Biochemist: What surface does this minibinder cover on its target, N-carbamoylsarcosine amidase from Glaciecola punicea?

The target sequence is MPVFFSTVVYDNEKQASVFRQRLPALNILQRGSHWVNIHSSFSQYVNAHNVIEKHHPSAFFGTSLASQLLGLNIDTLIITGLTTSGCVRATCVDALQHNFMCIVVPEACGDRNPDAHDMSLHDMHAKYGQVLPLSEVLKYLNQNSVKVLK

The starting binder is GRKLAVLVVNGMVLGALLPLDEYEAEDEDGNIITVYRFSDDPSYTITKDEIDDIPDAMTDIIQAAVDNDDDDN

Predicted starting complex, target first:
């Protein structure tokens, strides 16, 4: 099953200038800084082809993600990450708009504001995708898996 | 069956939280800990250990996805 990561990386001042004006803290996300590196707990899963660099909230906006998923015949996207009310929500909406089924795993999403987290999960479940607990997602993935014992 | 993929949005974790500052502090037990500040409000901080625990559920999903890969051939 394919696994993708997104990161936010800026090369110059013209990339996402409006977003960065609203959120000046985004300016730490410079190419070559440690801030843009995929977290070390994921390093065994990262390769040369599965990191999507983006400039804006949605992992689909201005990226190759939609075309890569279509090329792999993917119809359903399990979404995790940060922040629940920001980039996760924006990505879930865009997944719907590209005709992907979207599953959001609340235990694998985080936000600085717990009220924004809870309300965003509510809205995503009601309108855009399906919020499923980690235990149910793992149960589904294990039921569709056959391991060959050696 | 469905054709699934997993996406980790902003897999850099710490960079996605947009910290303004990073400093060392002492906890109640006297241990030196790393703390991240997210605003001028000093009550709005997260420790490095709290940040490093975020990816556990993400890793469980990623590993389950990787283990599912070879059975679809």
């Amino acid at each position: 099953m394919p696994v993708f990561f997104s990161t936010v990386v800026y090369d110059n001042e013209k990339q996402a200038s409006v977003f960065r004006q609203r959120l000046p803290a985004l300016n730490i996300l410079q190419r070559g800084s440690h801030w843009v590196n995929i977290h070390s707990s994921f390093s065994q899963y990262v390769n040369a082809h599965n990191v999507i660099e983006k400039h804006h909230p949605s992992a689909f906006f201005g990226t190759s993600l939609a075309s890569q998923l279509l090329g792999l015949n993917i119809d359903t996207l399990i979404i995790t990450g940060l922040t629940t009310s920001g980039c996760v929500r924006a990505t879930c909406v865009d997944a719907l708009q590209h005709n992907f089924m979207c599953i959001v795993v609340p235990e694998a999403c985080g936000d600085r504001n717990p009220d924004a987290h809870d309300m965003s999960l509510h809205d995503m479940h009601a309108k855009y995708g399906q919020v499923l607990p980690l235990s149910e997602v793992l149960k589904y993935l294990n039921q569709n898996s056959v391991k060959v014992l050696k | 069956g469905r054709k699934l993929a997993v996406l980790v949005v902003n897999g850099m974790v710490l960079g996605a939280l947009l910290p303004l500052d990073e400093y060392e502090a002492e906890d109640e037990d006297g241990n030196i800990i790393t703390v991240y500040r997210f605003s001028d409000d000093p009550s709005y901080t997260i420790t490095k250990d709290e940040i490093d625990d975020i990816p556990d559920a993400m890793t469980d999903i990623i590993q389950a996805a990787v283990d599912n890969d070879d059975d679809d051939n």

Structural biologist: A largely hydrophobic groove. The binder's first strand pairs with target strands on both sides, around Phe4 and Ile78, while its helix covers the target's Phe42, Tyr45 and Leu141. All structures and binding outcomes here are computed, not measured.

Biochemist: Take the starting binder as the parent sequence. Would Pro55Ile/Asn68Leu hurt binding? Its Pro55 has no steady contact, while Asn68 hydrogen-bonds to the target backbone at Leu141 and Asn144.

Structural biologist: Yes, it's predicted to hurt. Ile55 reaches the target's His39, Ser41 and Phe42, but Leu68 cannot make those hydrogen bonds, and binder Gly11 loses its backbone pairing. Neither mutation can be blamed alone.

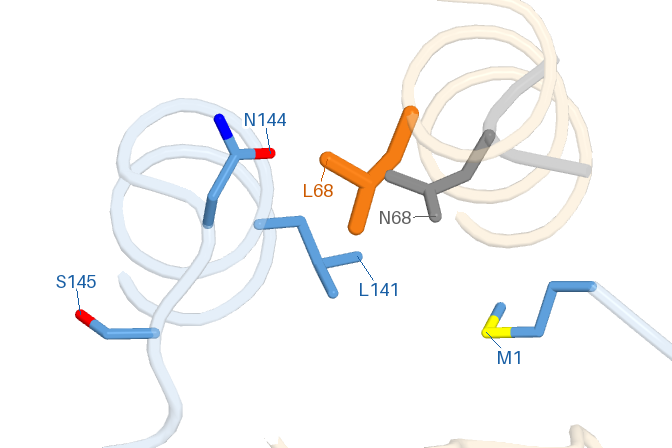
Asn68Leu beside target Met1, Leu141 and Asn144, with the old side chain gray, the new orange and target residues blue. Here and below, any dashes link polar atoms that lie close in one sampled model; only those that persist from model to model count as bonds in the text.

Biochemist: Does Leu4Ala/Leu17Met/Leu18Ser/Asp52Gln improve affinity? Leu4 nestles against target Met1, Thr76, Ile78 and Tyr140, and Leu18 against Ala25, Leu26 and Leu29.

Structural biologist: No, predicted affinity drops. Ala4 keeps only Thr76 and Ser18 has no lasting partner, so smaller side chains probably leave both hydrophobic patches uncovered.

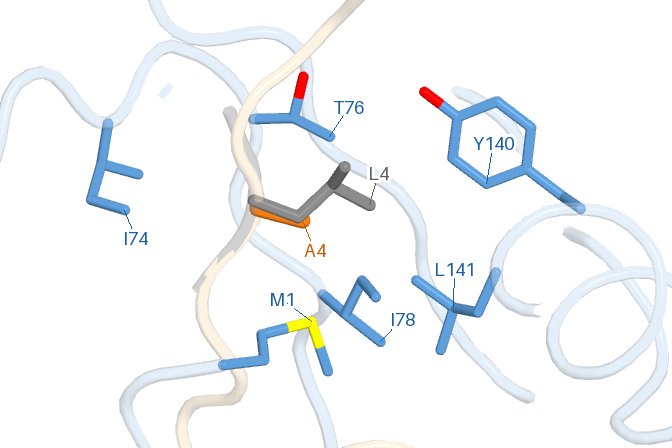
Leu4Ala near target Met1, Thr76, Ile78 and Tyr140.

Biochemist: Stronger or weaker with Ala5Thr/Ala65Gly? Ala5 sits against target Pro2, Phe4 and Ile74, and Ala65 against Met1.

Structural biologist: Much weaker in the prediction, with no reliable bound arrangement. Threonine might crowd the groove, or glycine loosen the helix.

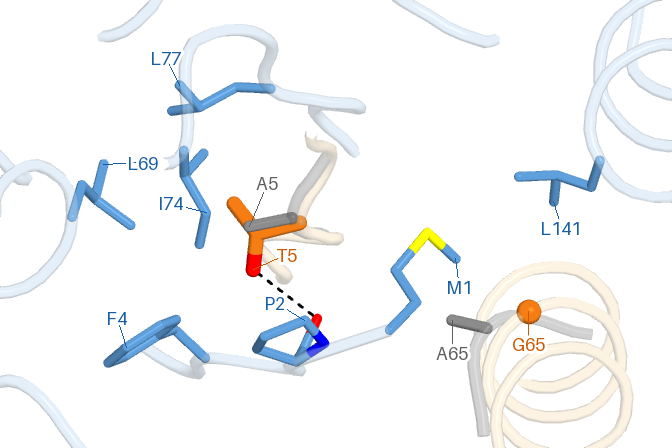
Ala5Thr and Ala65Gly near target Met1, Pro2, Phe4 and Ile74.

Biochemist: Does Leu4Trp/Leu7Ala/Pro19Gln/Thr59Trp beat the parent sequence? Besides Leu4's pocket, that affects Leu7, touching target Phe4, Phe5 and Leu77, and Pro19, touching Ile28 and Trp35.

Structural biologist: No, computed affinity is far poorer. Trp4 adds target Ile103, but Ala7 loses both phenylalanines and the binder's Leu18 loses its patch. Those hydrophobic losses plausibly outweigh the gains.

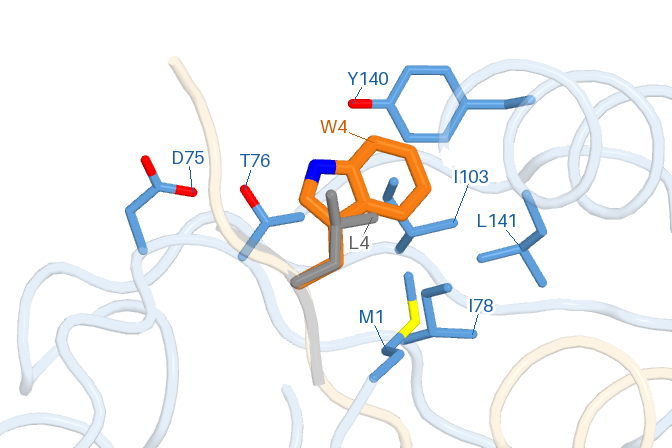
Leu4Trp near target Ile78, Ile103 and Tyr140.

Biochemist: Should I expect a boost from Leu7Ile/Asn10Arg/Leu17Ala/Ile61Asp? Asn10 hydrogen-bonds to target Ser6, Lys54 and Leu82, and Ile61 rests on Val105 and Leu134.

Structural biologist: No, expect a steep decline; the model cannot place this mutant convincingly. Arginine near the target's lysine and aspartate on a hydrophobic patch are both plausible causes.

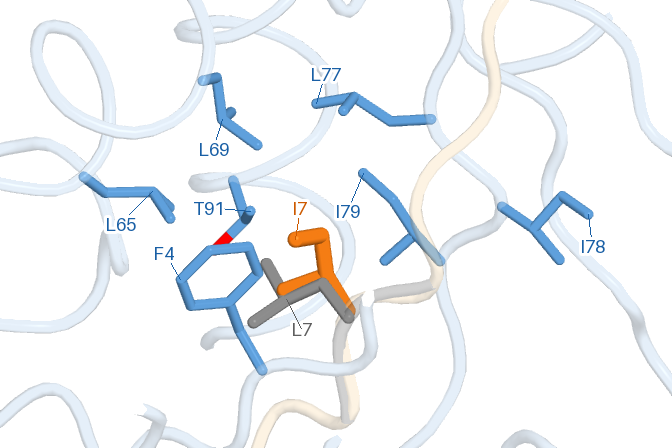
Leu7Ile near target Phe4, Leu77 and Ile79.

Biochemist: Would Leu4Tyr/Met12Leu/Gln63Tyr/Asp71Phe hurt? Met12 contacts target Thr7, Val8, Trp35 and Val36, Gln63 hydrogen-bonds to Tyr45, and Asp71 touches Ser145.

Structural biologist: Yes, it's predicted to hurt badly. No dependable complex emerges, so I can only suspect crowding by three new aromatic rings.

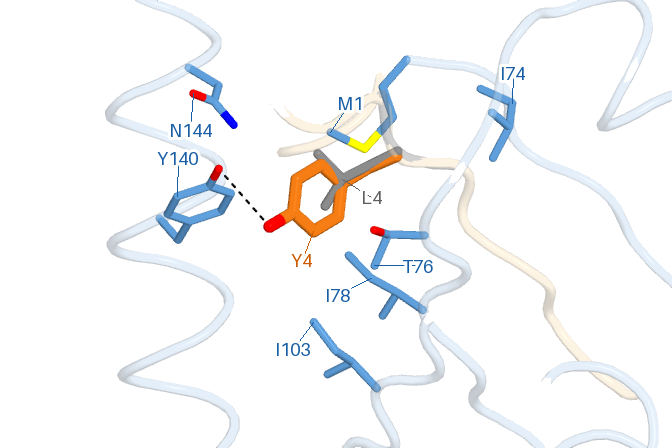
Leu4Tyr near target Met1, Ile78 and Tyr140.

Biochemist: Does Lys3Leu/Asp71Thr improve affinity? Lys3 lies along target Asn73 and Ile74, its backbone pairing with Asp75 and Thr76.

Structural biologist: No, predicted affinity falls sharply, and the binder's placement is uncertain. Perhaps lysine's charge suits the target's nearby Asp75, but the contacts don't establish that.

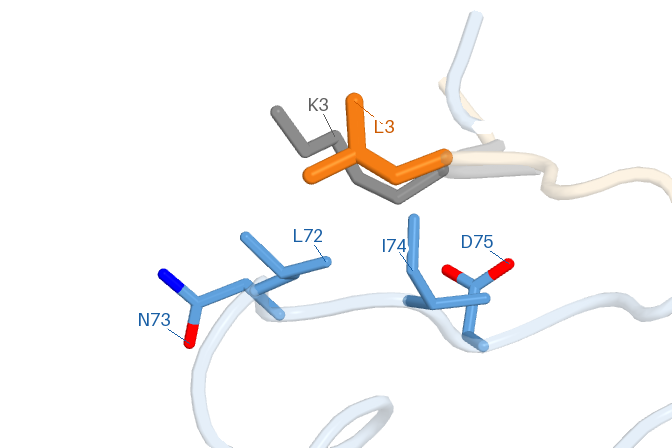
Lys3Leu near target Asn73, Ile74 and Asp75.

Biochemist: Stronger or weaker with Met12Gln/Ile46Leu/Thr59Ser/Asn68Leu? Met12 and Asn68 sit as before, Ile46 has no regular partner, and Thr59 grazes target Ser41, Phe42 and Tyr45.

Structural biologist: Stronger, by prediction, so this becomes the parent sequence. Gln12 adds a hydrogen bond to target Thr7 while still touching Trp35 and Val36, and Leu68 lies against Leu141, Asn144 and Ser145. Glutamine may suit this partly polar spot, though the four mutations share the credit.

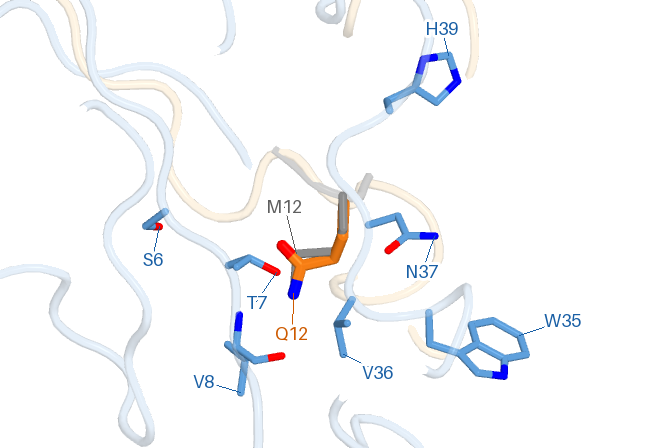
Met12Gln near target Thr7, Trp35 and Val36.

Biochemist: Does Gln12Asp/Leu18Tyr/Leu46Met/Ile62Gln beat that parent sequence? Gln12 holds target Thr7, Leu18 now also touches Ile28, and Ile62 sits among Val3, Phe5, Phe42 and Tyr45.

Structural biologist: No, modelled affinity is poorer. The shorter Asp12 loses the hydrogen bond, Tyr18 loses Ile28, and Gln62 loses Val3. A polar group among those aromatic rings is probably costly too.

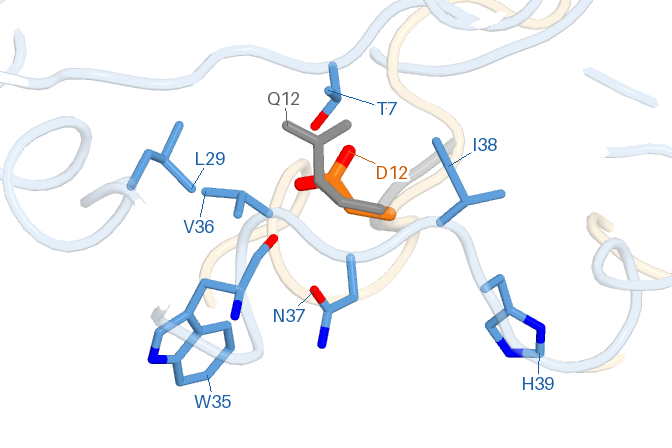
Gln12Asp near target Thr7, Trp35 and His39.

Biochemist: Should Val6Ile/Val13Ile/Gly15Leu/Asp69Glu boost binding? Val6 touches target Ile78, Val13 meets His39 and Leu82, Gly15 skims Leu29 and Trp35, and Asp69 hydrogen-bonds to Met1.

Structural biologist: No, expect a decline. Ile6, Ile13 and Leu15 all gain contacts, yet binder Gln12, Leu17 and Leu18 lose some. Added bulk may displace that loop.

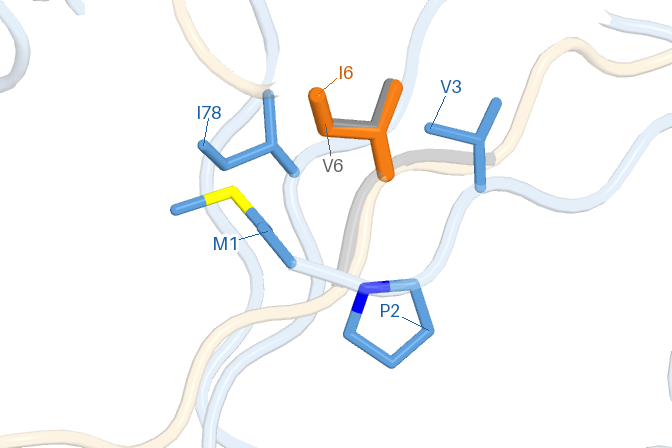
Val6Ile near target Met1, Val3 and Ile78.

Biochemist: Would Val6Asn/Val8Ile hurt? Both valines pair with the target's first strand; Val6 touches its Ile78, and Val8 its Phe5 and Phe42.

Structural biologist: Yes, severely, the prediction says. Their backbone pairing survives, but the Ile78 and Phe42 contacts go, and binder Leu7 loses Phe5 and Leu77. The strand apparently needs closely fitting hydrophobic side chains too.

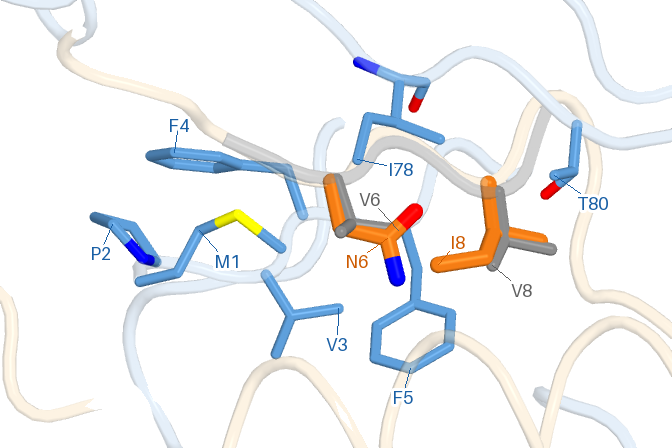
Val6Asn and Val8Ile near target Phe4, Phe5 and Ile78.

Biochemist: Does Leu4Phe/Gly11Ala/Ile62Val/Asp69Ser improve affinity? Leu4, Ile62 and Asp69 sit as before, and Gly11 pairs with the backbone of target Ser6 and His39.

Structural biologist: No, computed affinity drops. Phe4 and Val62 keep their partners, but Ser69 loses the Met1 hydrogen bond. Ala11 presses against target Phe5, Ile38 and Phe42, possibly pushing binder Val13 off His39 and Leu82.

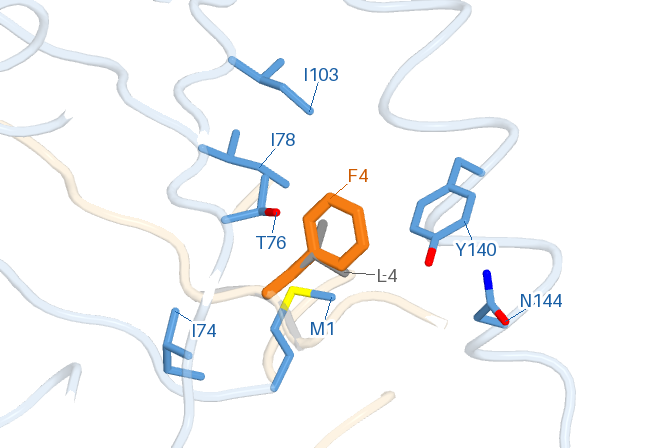
Leu4Phe near target Met1, Ile78 and Tyr140.

Biochemist: Stronger or weaker with Asp40Glu/Ala57Lys? Asp40 has no consistent contact, and Ala57 meets target Glu107 and Ala108.

Structural biologist: Neither; they're predicted about equal, so the parent sequence stays. Lys57 also reaches target Leu134, but its charge brings no evident benefit beside Glu107.

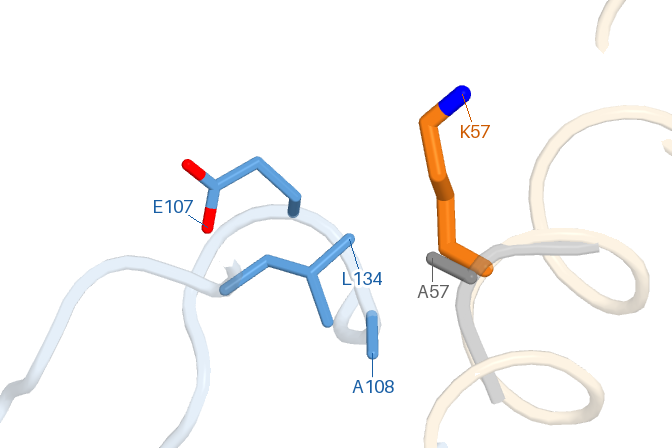
Ala57Lys near target Glu107, Ala108 and Leu134.

Biochemist: Does Arg2Lys/Leu46Met beat the parent sequence? Arg2 only brushes target Asp75, Thr76, Met101 and Tyr140, and Leu46 holds nothing steadily.

Structural biologist: No, predicted affinity is about equal. Lys2 keeps the charge and Met46 stays unengaged, so these look like tolerant, peripheral positions.

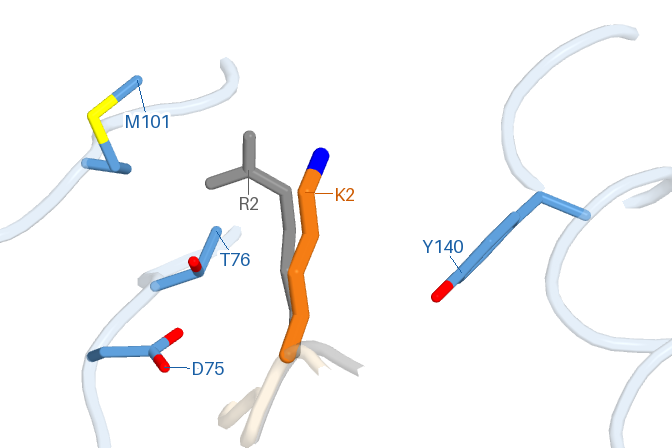
Arg2Lys near target Asp75, Thr76 and Tyr140.

Biochemist: Should I expect a boost from Lys3Arg/Gly11Asn/Met58Phe/Ala64Leu? Lys3 and Gly11 make the backbone pairs described, Met58 touches target Phe42, Gly81 and Ala108, and Ala64 touches Leu141.

Structural biologist: No, expect a large decline, with no trustworthy binding mode. Every replacement is bigger, so overcrowding is a reasonable guess.

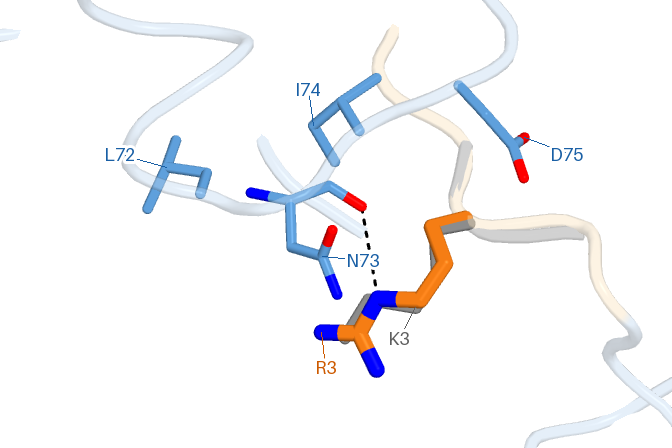
Lys3Arg near target Asn73, Ile74 and Asp75.

Biochemist: Would Asp40Glu/Pro55Ile hurt? Asp40 remains unengaged, while Pro55 now touches target His39, Ser41 and Phe42.

Structural biologist: No, it should help, actually, and it becomes the parent sequence. Ile55 contacts His39 and Phe42, and binder Ile54 gains Ala108 and Cys109. Glu40 has no steady partner, so I suspect the helix settles differently without proline. Yet Pro55Ile was also in the first, weaker-predicted mutant, so context appears to matter.

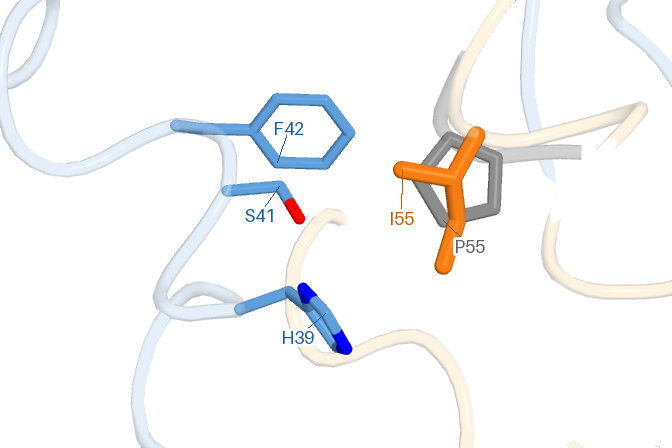
Pro55Ile near target His39, Ser41 and Phe42.

Biochemist: Does Leu18Trp/Leu20Pro improve affinity? Leu18 now touches target Ile28 and Trp35, with a backbone hydrogen bond to Arg112; Leu20 has no stable contact.

Structural biologist: No, predicted affinity is steady, and the parent sequence stays. Trp18 trades those partners for Ala25, suggesting this loop can settle in several ways.

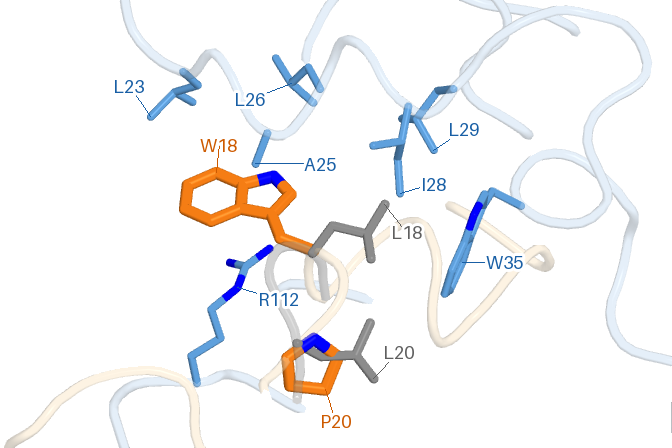
Leu18Trp and Leu20Pro near target Ala25, Ile28, Trp35 and Arg112.

Biochemist: Stronger or weaker with Met58Leu/Ile62Val? Met58 lies against target Phe42, Gly81 and Ala108, and Ile62 against Val3, Phe5, Phe42 and Tyr45.

Structural biologist: Stronger in the model, so both carry forward. Leu58 exchanges Gly81 for Thr80, Val62 gives up Phe42, and binder Gln12 gains hydrogen bonds to the backbone of target Val8 and Trp35. The compact pair may seat the helix better, although Val62 also appeared in an earlier mutant predicted to be weaker.

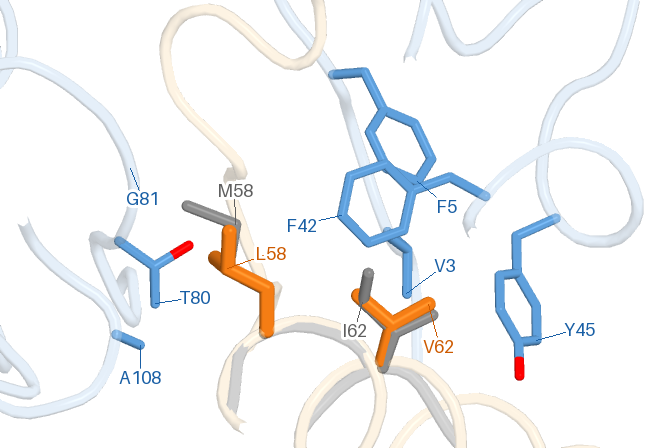
Met58Leu and Ile62Val near target Phe5, Phe42, Tyr45 and Thr80.

Biochemist: Which design is best overall?

Structural biologist: That last mutant, with a confidently modelled interface and far better predicted binding than the start. It carries Met12Gln/Asp40Glu/Ile46Leu/Pro55Ile/Met58Leu/Thr59Ser/Ile62Val/Asn68Leu.

Its sequence is GRKLAVLVVNGQVLGALLPLDEYEAEDEDGNIITVYRFSEDPSYTLTKDEIDDIIDALSDIVQAAVDLDDDDN

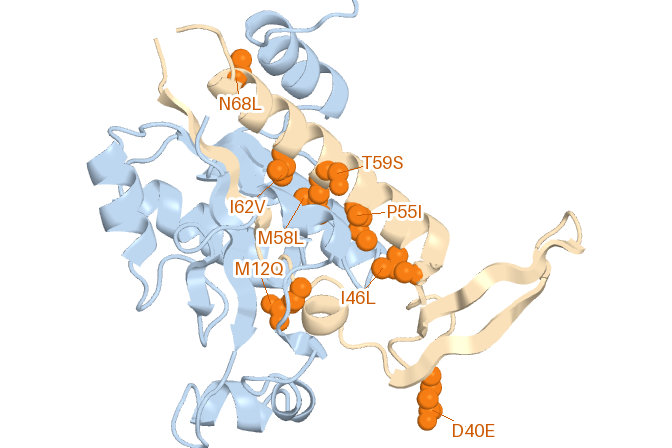
The final complex, with the target pale blue, the binder pale orange and side chains that differ from the start as orange spheres.

Biochemist: So what does this target want from a binder?

Structural biologist: The predictions favor a strand paired on both edges, keeping Lys3 and snug aliphatic side chains from Leu4 through Val9. After it, they favor Asn10 and Gln12 for hydrogen bonding, with tiny Gly11 between them. On the helix, they favor moderate hydrophobic residues at 55, 58, 61, 62 and 68, alanine at 64 and 65, and Gln63 and Asp69 bonding to the target's Tyr45 and Met1. Binder positions 2, 40 and 46 look tolerant. Since mutations always came in groups, the cautions are inferences: avoid shrinking or enlarging the strand's side chains, crowding the turn after it, or putting polar groups on the hydrophobic patches.